Student: The target is a Mog1p/PsbP-like protein from Microbotryomycetes.

Target sequence: MSTSRPLYGGAITASVPANYVDASDLRQVPDTQEVFLAPDSDLSYIVEVLELVKDEQSEHDLDKAARFHFSSLAHDNSALSSTVSSVSTPSAAPKPSGPGLPIVQGPTVLTGTQTVSKFNRPASEADTVLIQLALWRIPQRDADVTLCVNFPVRMGETGEERSADEARRVFEEAVRSFEIRDFGLFAGGEAA

Starting binder: GLLAIEPEEDGNVTTYRFYFSPDNDEFYDENGVNVTLVEATIEDDEDGDTSNFRMSYYDADGNLLSERSKDIPKEDAHAFAFQVVFIPPMGLLR

Predicted starting complex, target first:
């Protein structure tokens, strides 16, 4: 059962399974992230507010922007390999969120895998992590927002758990329900 | 990196100790201090349906930096310790 949860003090809302634990209850999490952990599987659900990627290829191409973020994750994960399986962009032109509100581009949905060797273990012991990534872009606020649902396949292989199917359902509901309620979250933060 | 994981059981209390090298850059406390030992302590009540789950974070000198706890379902508690320490795929929260 999923419930709409306030993220970033309610500036964003999205559906998260009711039994998922807010990681910040148990460890330090950066202020730019919201992290939820499934207690009964290896799923993680991570939302991140980032500076708009202005790489030359990404500036005008939602597909390339999502691929840039996925590659950035691979770098941060020290991934041994990184493979994109699919990228889906919206067919309709983006519309303003309301009178006087910014245009939100996306979401662009990317599915892929990365092989990650946690704890400097040998490559032969690496986990394959299924990653589903959604990207919303708000150029007028210099912001990218990503939502990822991650599932290490090797760690989730137990009986009839069907954790890969759960990851897909959680991600789809999260994306469907995602809503930016307060664009002040992205006010560039420029005091100057 | 991770150097070792040591489980310990004492009655209905289980402790998992996760040792990281002093030069790791994977864990920091709320004040930016590097964490080199994480203890996940789980106290199971035989008749209850939840366990008290406690995370304790230490620096390289053995000083307790912080401690946080939450009651979680008994059947989930032991695997969950590993998830809190090793948030997939992250290792590092960026």
């Amino acid at each position: 059962m999923s419930t709409s949860r306030p993220l970033y003090g309610g500036a964003i809302t999205a559906s998260v399974p009711a039994n998922y634990v807010d990681a910040s209850d148990l460890r330090q999490v950066p202020d730019t992230q919201e992290v939820f952990l499934a207690p009964d599987s290896d799923l993680s659900y991570i939302v991140e507010v980032l500076e708009l990627v202005k790489d030359e290829q990404s500036e005008h191409d939602l597909d390339k922007a999502a691929r840039f973020h996925f590659s950035s994750l691979a770098h941060d994960n020290s991934a041994l390999s990184s493979t994109v399986s699919s990228v889906s962009t919206p067919s309709a032109a983006p519309k303003p969120s309301g009178p006087g509100l910014p245009i939100v581009q996306g979401p662009t949905v990317l599915t892929g895998t990365q092989t990650v060797s946690k704890f400097n273990r040998p490559a032969s012991e690496a986990d394959t992590v299924l990653i589903q990534l959604a990207l919303w872009r708000i150029p007028q606020r210099d912001a990218d927002v990503t939502l990822c649902v991650n599932f290490p396949v090797r760690m989730g292989e137990t009986g009839e758990e069907r954790s890969a199917d759960e990851a897909r359902r959680v991600f789809e509901e999260a994306v469907r329900s995602f809503e930016i309620r307060d664009f002040g979250l992205f006010a560039g933060g420029e005091a100057a | 990196g991770l150097l070792a994981i040591e489980p310990e059981e004492d009655g209905n209390v289980t402790t998992y100790r996760f040792y990281f090298s002093p030069d790791n850059d994977e864990f920091y406390d709320e004040n930016g201090v590097n964490v080199t030992l994480v203890e996940a302590t789980i106290e199971d009540d035989e008749d209850g349906d939840t366990s008290n789950f406690r995370m304790s974070y230490y620096d390289a000198d053995g000083n307790l930096l912080s401690e946080r706890s939450k009651d979680i379902p008994k059947e989930d508690a032991h695997a969950f310790a590993f998830q809190v320490v090793f948030i997939p795929p992250m290792g590092l929260l960026r």

Tutor: All structures and binding effects here come from a computational model's assessment of the interface, not from measurement.

Student: The first trial combines R68->F and I87->R. Binder R68 hydrogen-bonds to the backbone of target S24 and R27, while binder I87 nestles against target R27, V35 and L37. What happens?

Tutor: Computed binding goes down, so the start remains the incumbent. F68 lies along target residues 25 to 28 without those hydrogen bonds, and R87 trades the hydrophobic contacts for backbone bonds and a salt bridge with target D42. Either substitution could be responsible.

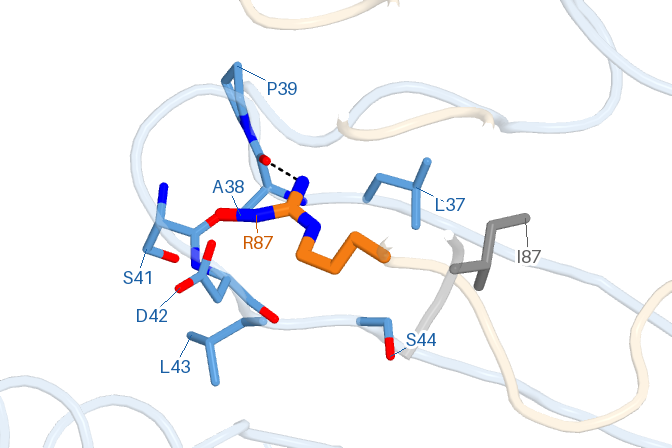
Binder I87->R, with the old side chain gray, the new one orange, and target residues including L37, S41 and D42 blue. These views use one predicted model apiece and draw its polar contacts as dashes; some don't hold up in repeat predictions, and the text doesn't count them.

Student: What about R68->V alone, replacing that same hydrogen-bonding arginine?

Tutor: It gives a predicted loss. Valine touches only target L26, the binder shifts, and binder K70 loses its salt bridge to target D25. A short, nonpolar side chain probably cannot replace arginine's reach to the target backbone.

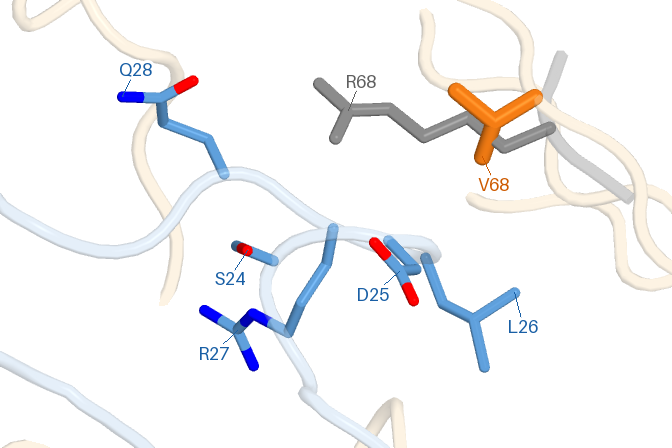
Binder R68->V beside target S24 through Q28.

Student: Binder V85, in the helix, bonds to target R27 through its backbone. How does V85->L fare?

Tutor: It underperforms in silico. Leucine only grazes target F119, and the bond to R27 is gone. Since leucine has the same backbone groups, a change in local geometry may be the cause.

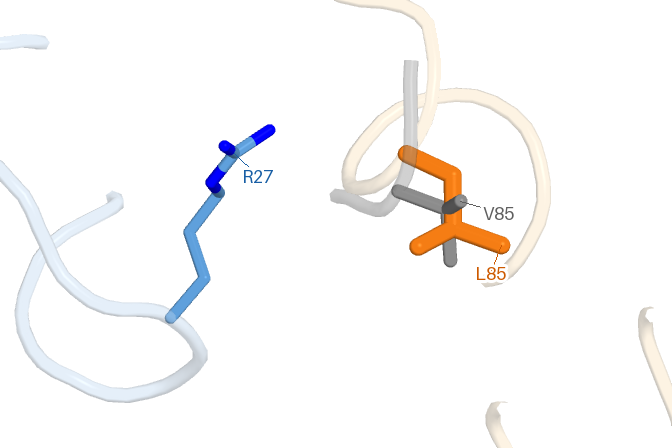
Binder V85->L near target R27.

Student: Next, R68->T and I87->M change both the arginine bonded to the target backbone and the isoleucine against target V35 and L37. What is the result?

Tutor: Predicted affinity falls steeply. Threonine bonds to the backbone of target D25 and L26 instead of S24 and R27, and lacks arginine's packing. Methionine keeps the hydrophobic contacts but loses isoleucine's backbone bond to target K118. Disturbing both sites may explain the size of the loss, though their shares cannot be separated.

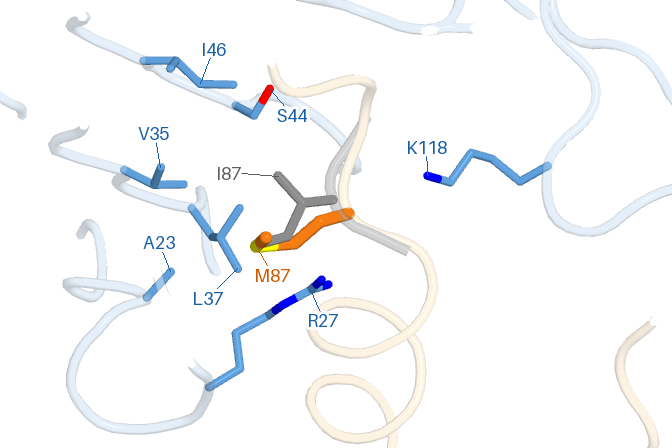
Binder I87->M among target R27, V35, L37 and K118.

Student: Binder P89 sits in a loop against target N77, V129 and N150. What does P89->L do?

Tutor: Computed binding is about level, and the incumbent stays. Of those partners, leucine keeps only N77, suggesting that the other contacts and proline's rigidity contribute little here.

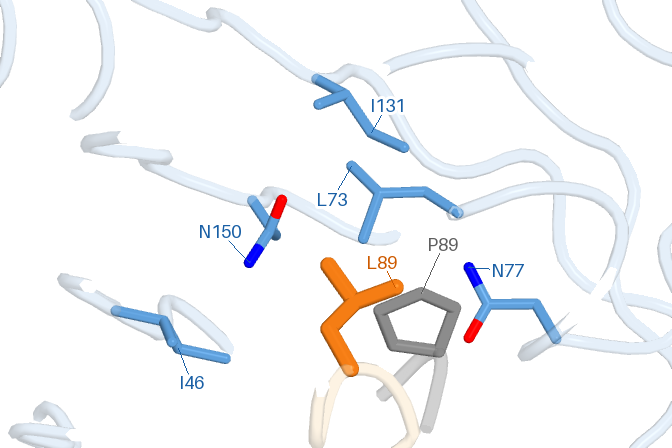
Binder P89->L near target L73, N77 and N150, with the old binder overlaid on the new pose.

Student: How about R68->K with F80->I? Alongside the arginine's bonds to the target backbone, this changes a helix ring touching target V21, L26, L37 and P39.

Tutor: Predicted affinity hardly moves, and neither is kept. Lysine retains the bond to target S24 and lies along D25, L26 and R27, so a long, positive side chain seems an adequate stand-in. Isoleucine reaches only target V21 and P39, but keeps that site hydrophobic.

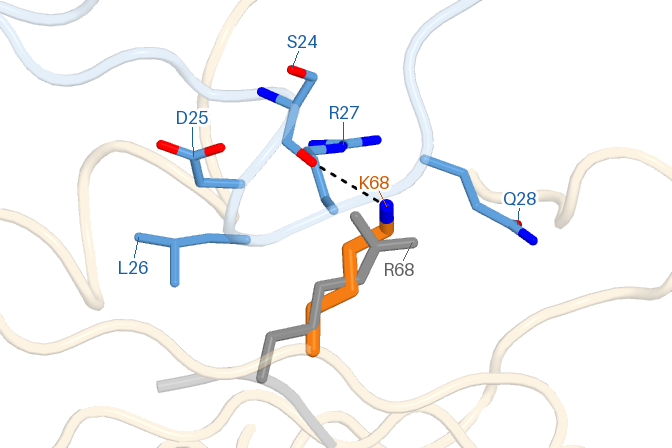
Binder R68->K alongside target S24 through Q28.

Student: And F80->Y with F86->Y? Binder F80 covers that hydrophobic patch, and F86, in a loop, rests against target F119.

Tutor: The pair underperforms in silico. Y80 bonds to the backbone of target L37 but loses L26, while Y86 touches target K118 as well as F119. Burying a hydroxyl may cost more than a new bond repays, but neither substitution is tested alone.

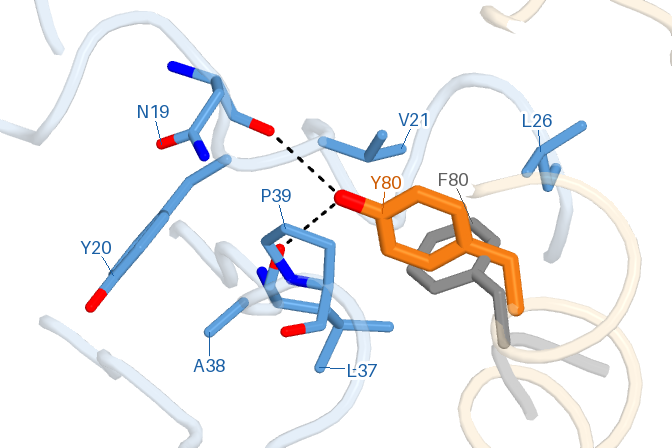
Binder F80->Y among target V21, L26, L37 and P39.

Student: Binder K70, on a strand, touches target V21 and forms a salt bridge with D25. What follows from K70->F?

Tutor: A large predicted loss. The ring meets target L26, but the salt bridge disappears, as do the bonds from neighbouring binder R68 to target S24 and R27. The lysine may help align this whole polar network.

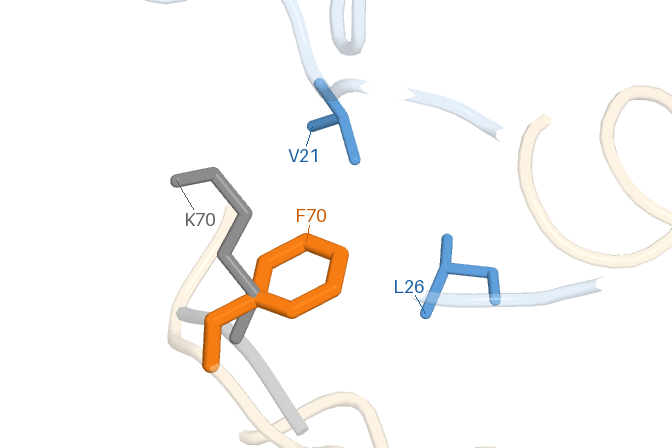
Binder K70->F near target V21 and L26, with the old binder superposed on the new pose.

Student: In the helix, binder D76 leans on target P39. How does D76->L compare?

Tutor: Computed binding goes down. Leucine touches target P39 and D40, while binder Q83 loses its bond to the backbone of target A38. A greasy side chain probably suits this acidic target loop poorly.

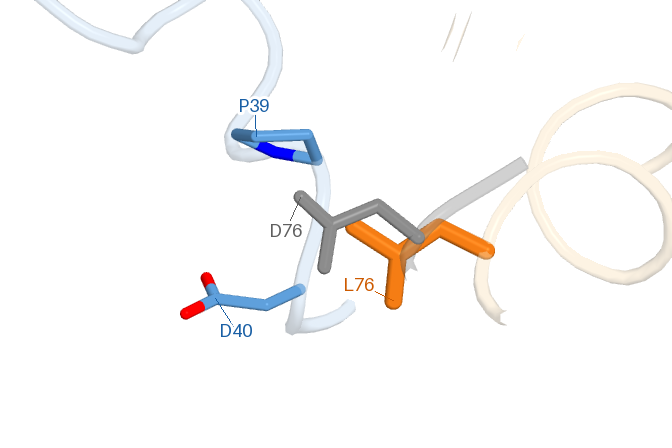
Binder D76->L beside target P39 and D40.

Student: Binder Y57 extends from a strand to bond with the backbone of target L26 and touch R27. What about Y57->V?

Tutor: Predicted affinity falls. Valine makes no lasting contact, the binder shifts, and binder R94 loses its salt bridge to target E48. Tyrosine's length and hydroxyl likely help hold the binder in position.

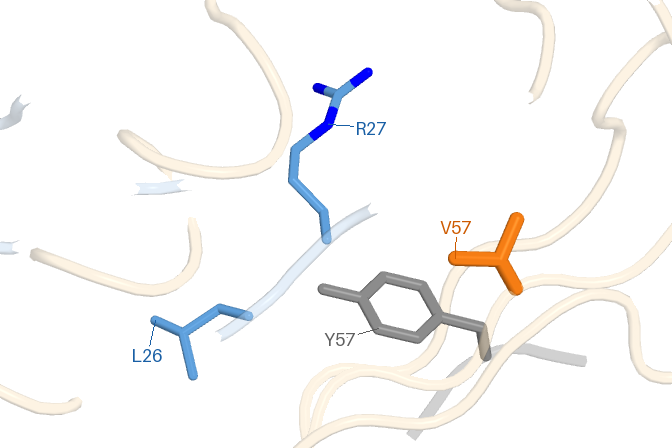
Binder Y57->V with target L26 and R27.

Student: Binder A79, in the helix, has no consistent contact with the target. What does A79->R bring?

Tutor: A predicted gain, making this variant the incumbent. Arginine bonds to the backbone of target P39 and S41, lies against D40 and forms a salt bridge with D42. Its length and charge plausibly complement an acidic loop that alanine cannot reach. Binder contacts also appear at target F119 and N120, and may contribute.

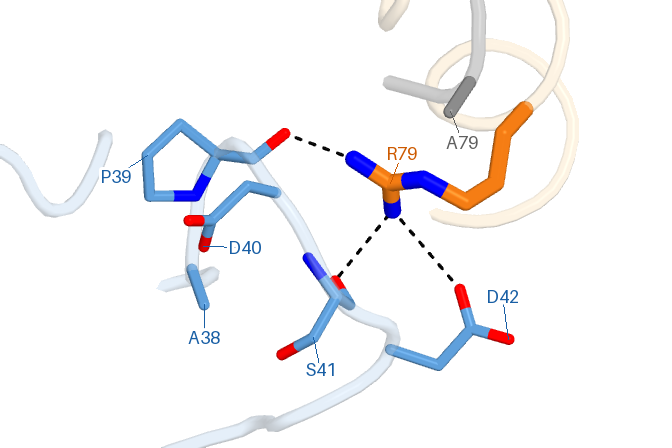
Binder A79->R next to target A38 through D42.

Student: With R79 carried forward, the next trial is Y28->S. This binder loop tyrosine only brushes target Q28. How does it turn out?

Tutor: It underperforms the new incumbent in silico. Serine brushes Q28 too, so the local contacts do not explain the loss. Elsewhere, binder P88 loses a backbone bond to target S44, which may indicate an indirect effect.

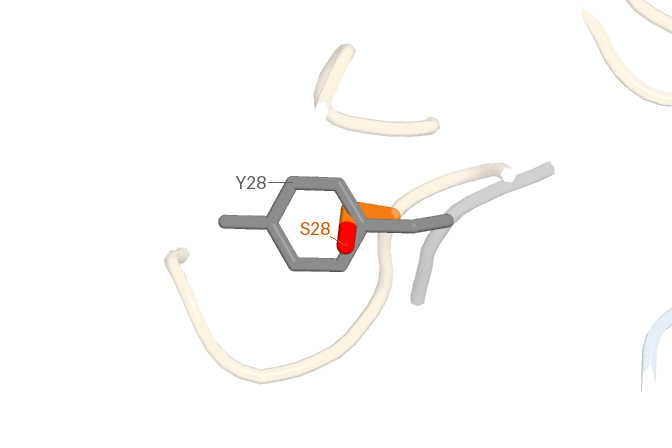
Binder Y28->S, with no target residue near enough to be drawn.

Student: The binder's terminal R94 forms a salt bridge with target D76. What happens with R94->K?

Tutor: Computed binding is essentially unchanged, and arginine stays. Lysine finds no stable partner, so this salt bridge probably adds little, perhaps because the chain end is mobile.

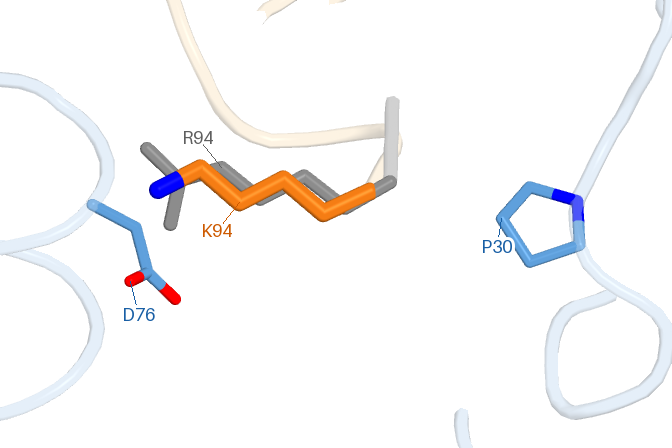
Binder R94->K with target P30 and D76.

Student: In the incumbent, the binder's own D76 only skims target P39 and D40. And D76->S?

Tutor: Predicted affinity holds steady, so it is not adopted. Serine bonds to the backbone of target P39, while binder Y57 loses its bond to target L26. Set beside leucine, this suggests a preference for small polar residues, although that trial lacks binder R79.

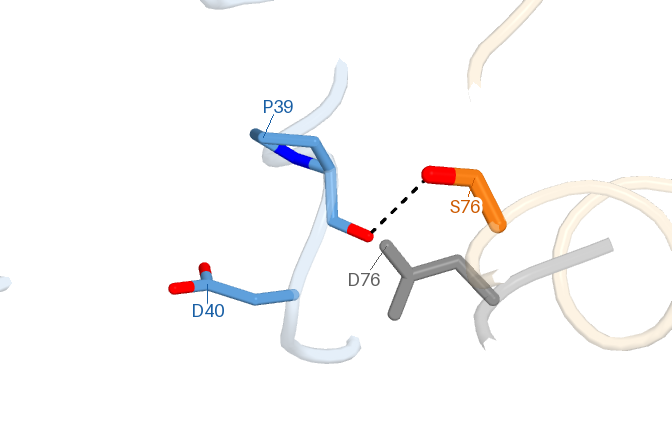
Binder D76->S near target P39 and D40.

Student: Now F53->V comes with M90->G. Binder F53, on a strand, contacts target L26, and M90, in a loop, bonds through its backbone to target N77. What is the outcome?

Tutor: Computed binding goes up, and both join the incumbent. V53 scarcely reaches L26, and G90 has no persistent contact. Elsewhere, binder F20 and E26 replace I5 and F82 against target F119, and binder Y57 settles onto target L26. Less bulk or a more flexible loop may let the interface rearrange, but neither substitution can be credited alone.

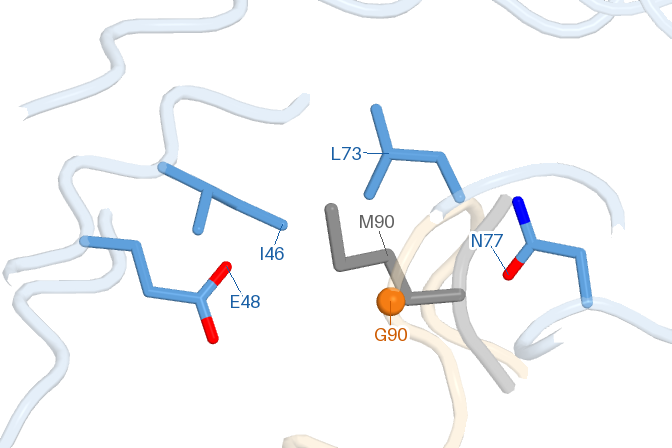
Binder M90->G near target I46, E48, L73 and N77.

Student: Binder F86 now touches target K118, F119 and R121. How does F86->L do?

Tutor: It roughly ties in silico, so phenylalanine stays. Leucine keeps only F119, while binder P89 and L92 gain contacts with target N77 and R27, respectively. Hydrophobic contact with F119 may suffice here.

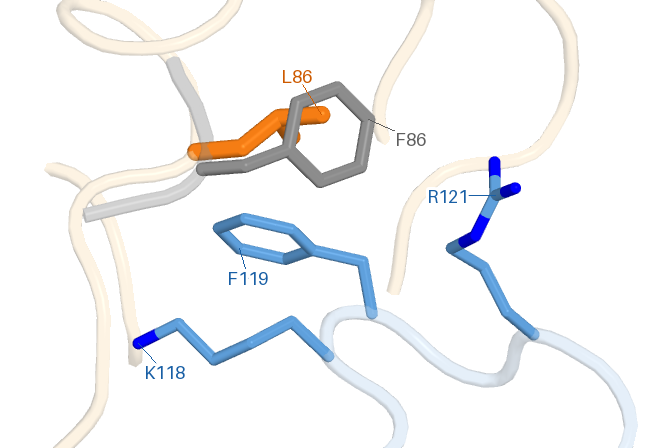
Binder F86->L beside target K118, F119 and R121.

Student: Which design is best overall?

Tutor: The one carrying A79->R, F53->V and M90->G. It far outperforms the start in silico, and its interface is predicted with confidence.

Its sequence: GLLAIEPEEDGNVTTYRFYFSPDNDEFYDENGVNVTLVEATIEDDEDGDTSNVRMSYYDADGNLLSERSKDIPKEDAHRFAFQVVFIPPGGLLR

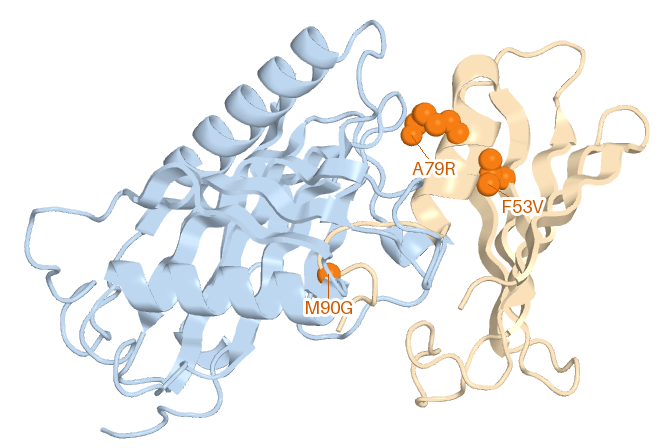
The whole final complex, with the target pale blue, the binder pale orange and side chains that differ from the start as orange spheres.

Student: So what does this target want from a binder?

Tutor: Around target S24 to R27, the predictions favor long side chains with polar tips: binder Y57 and R68 to bond with the target backbone, and K70 to pair with target D25. Lysine appears tolerable at binder position 68. They also favor binder R79 reaching the acidic target loop from P39 to D42, with aspartate or serine nearby at binder position 76.

The modelled hydrophobic contacts come from binder F80 over target V21, L26, L37 and P39, binder M55 and V84 on target L26, and binder I87 on target L37. Binder F20, F27 and F86 gather around target F119. Smaller residues at binder positions 53 and 90 are favored as a pair, while positions 86, 89 and 94 allow some variation.

In the binder, the predictions argue against valine at 57 or 68, phenylalanine at 70, leucine at 76 or 85, and tyrosines at 80 and 86 together. They also favor keeping Y28, even though it has so little direct contact with the target.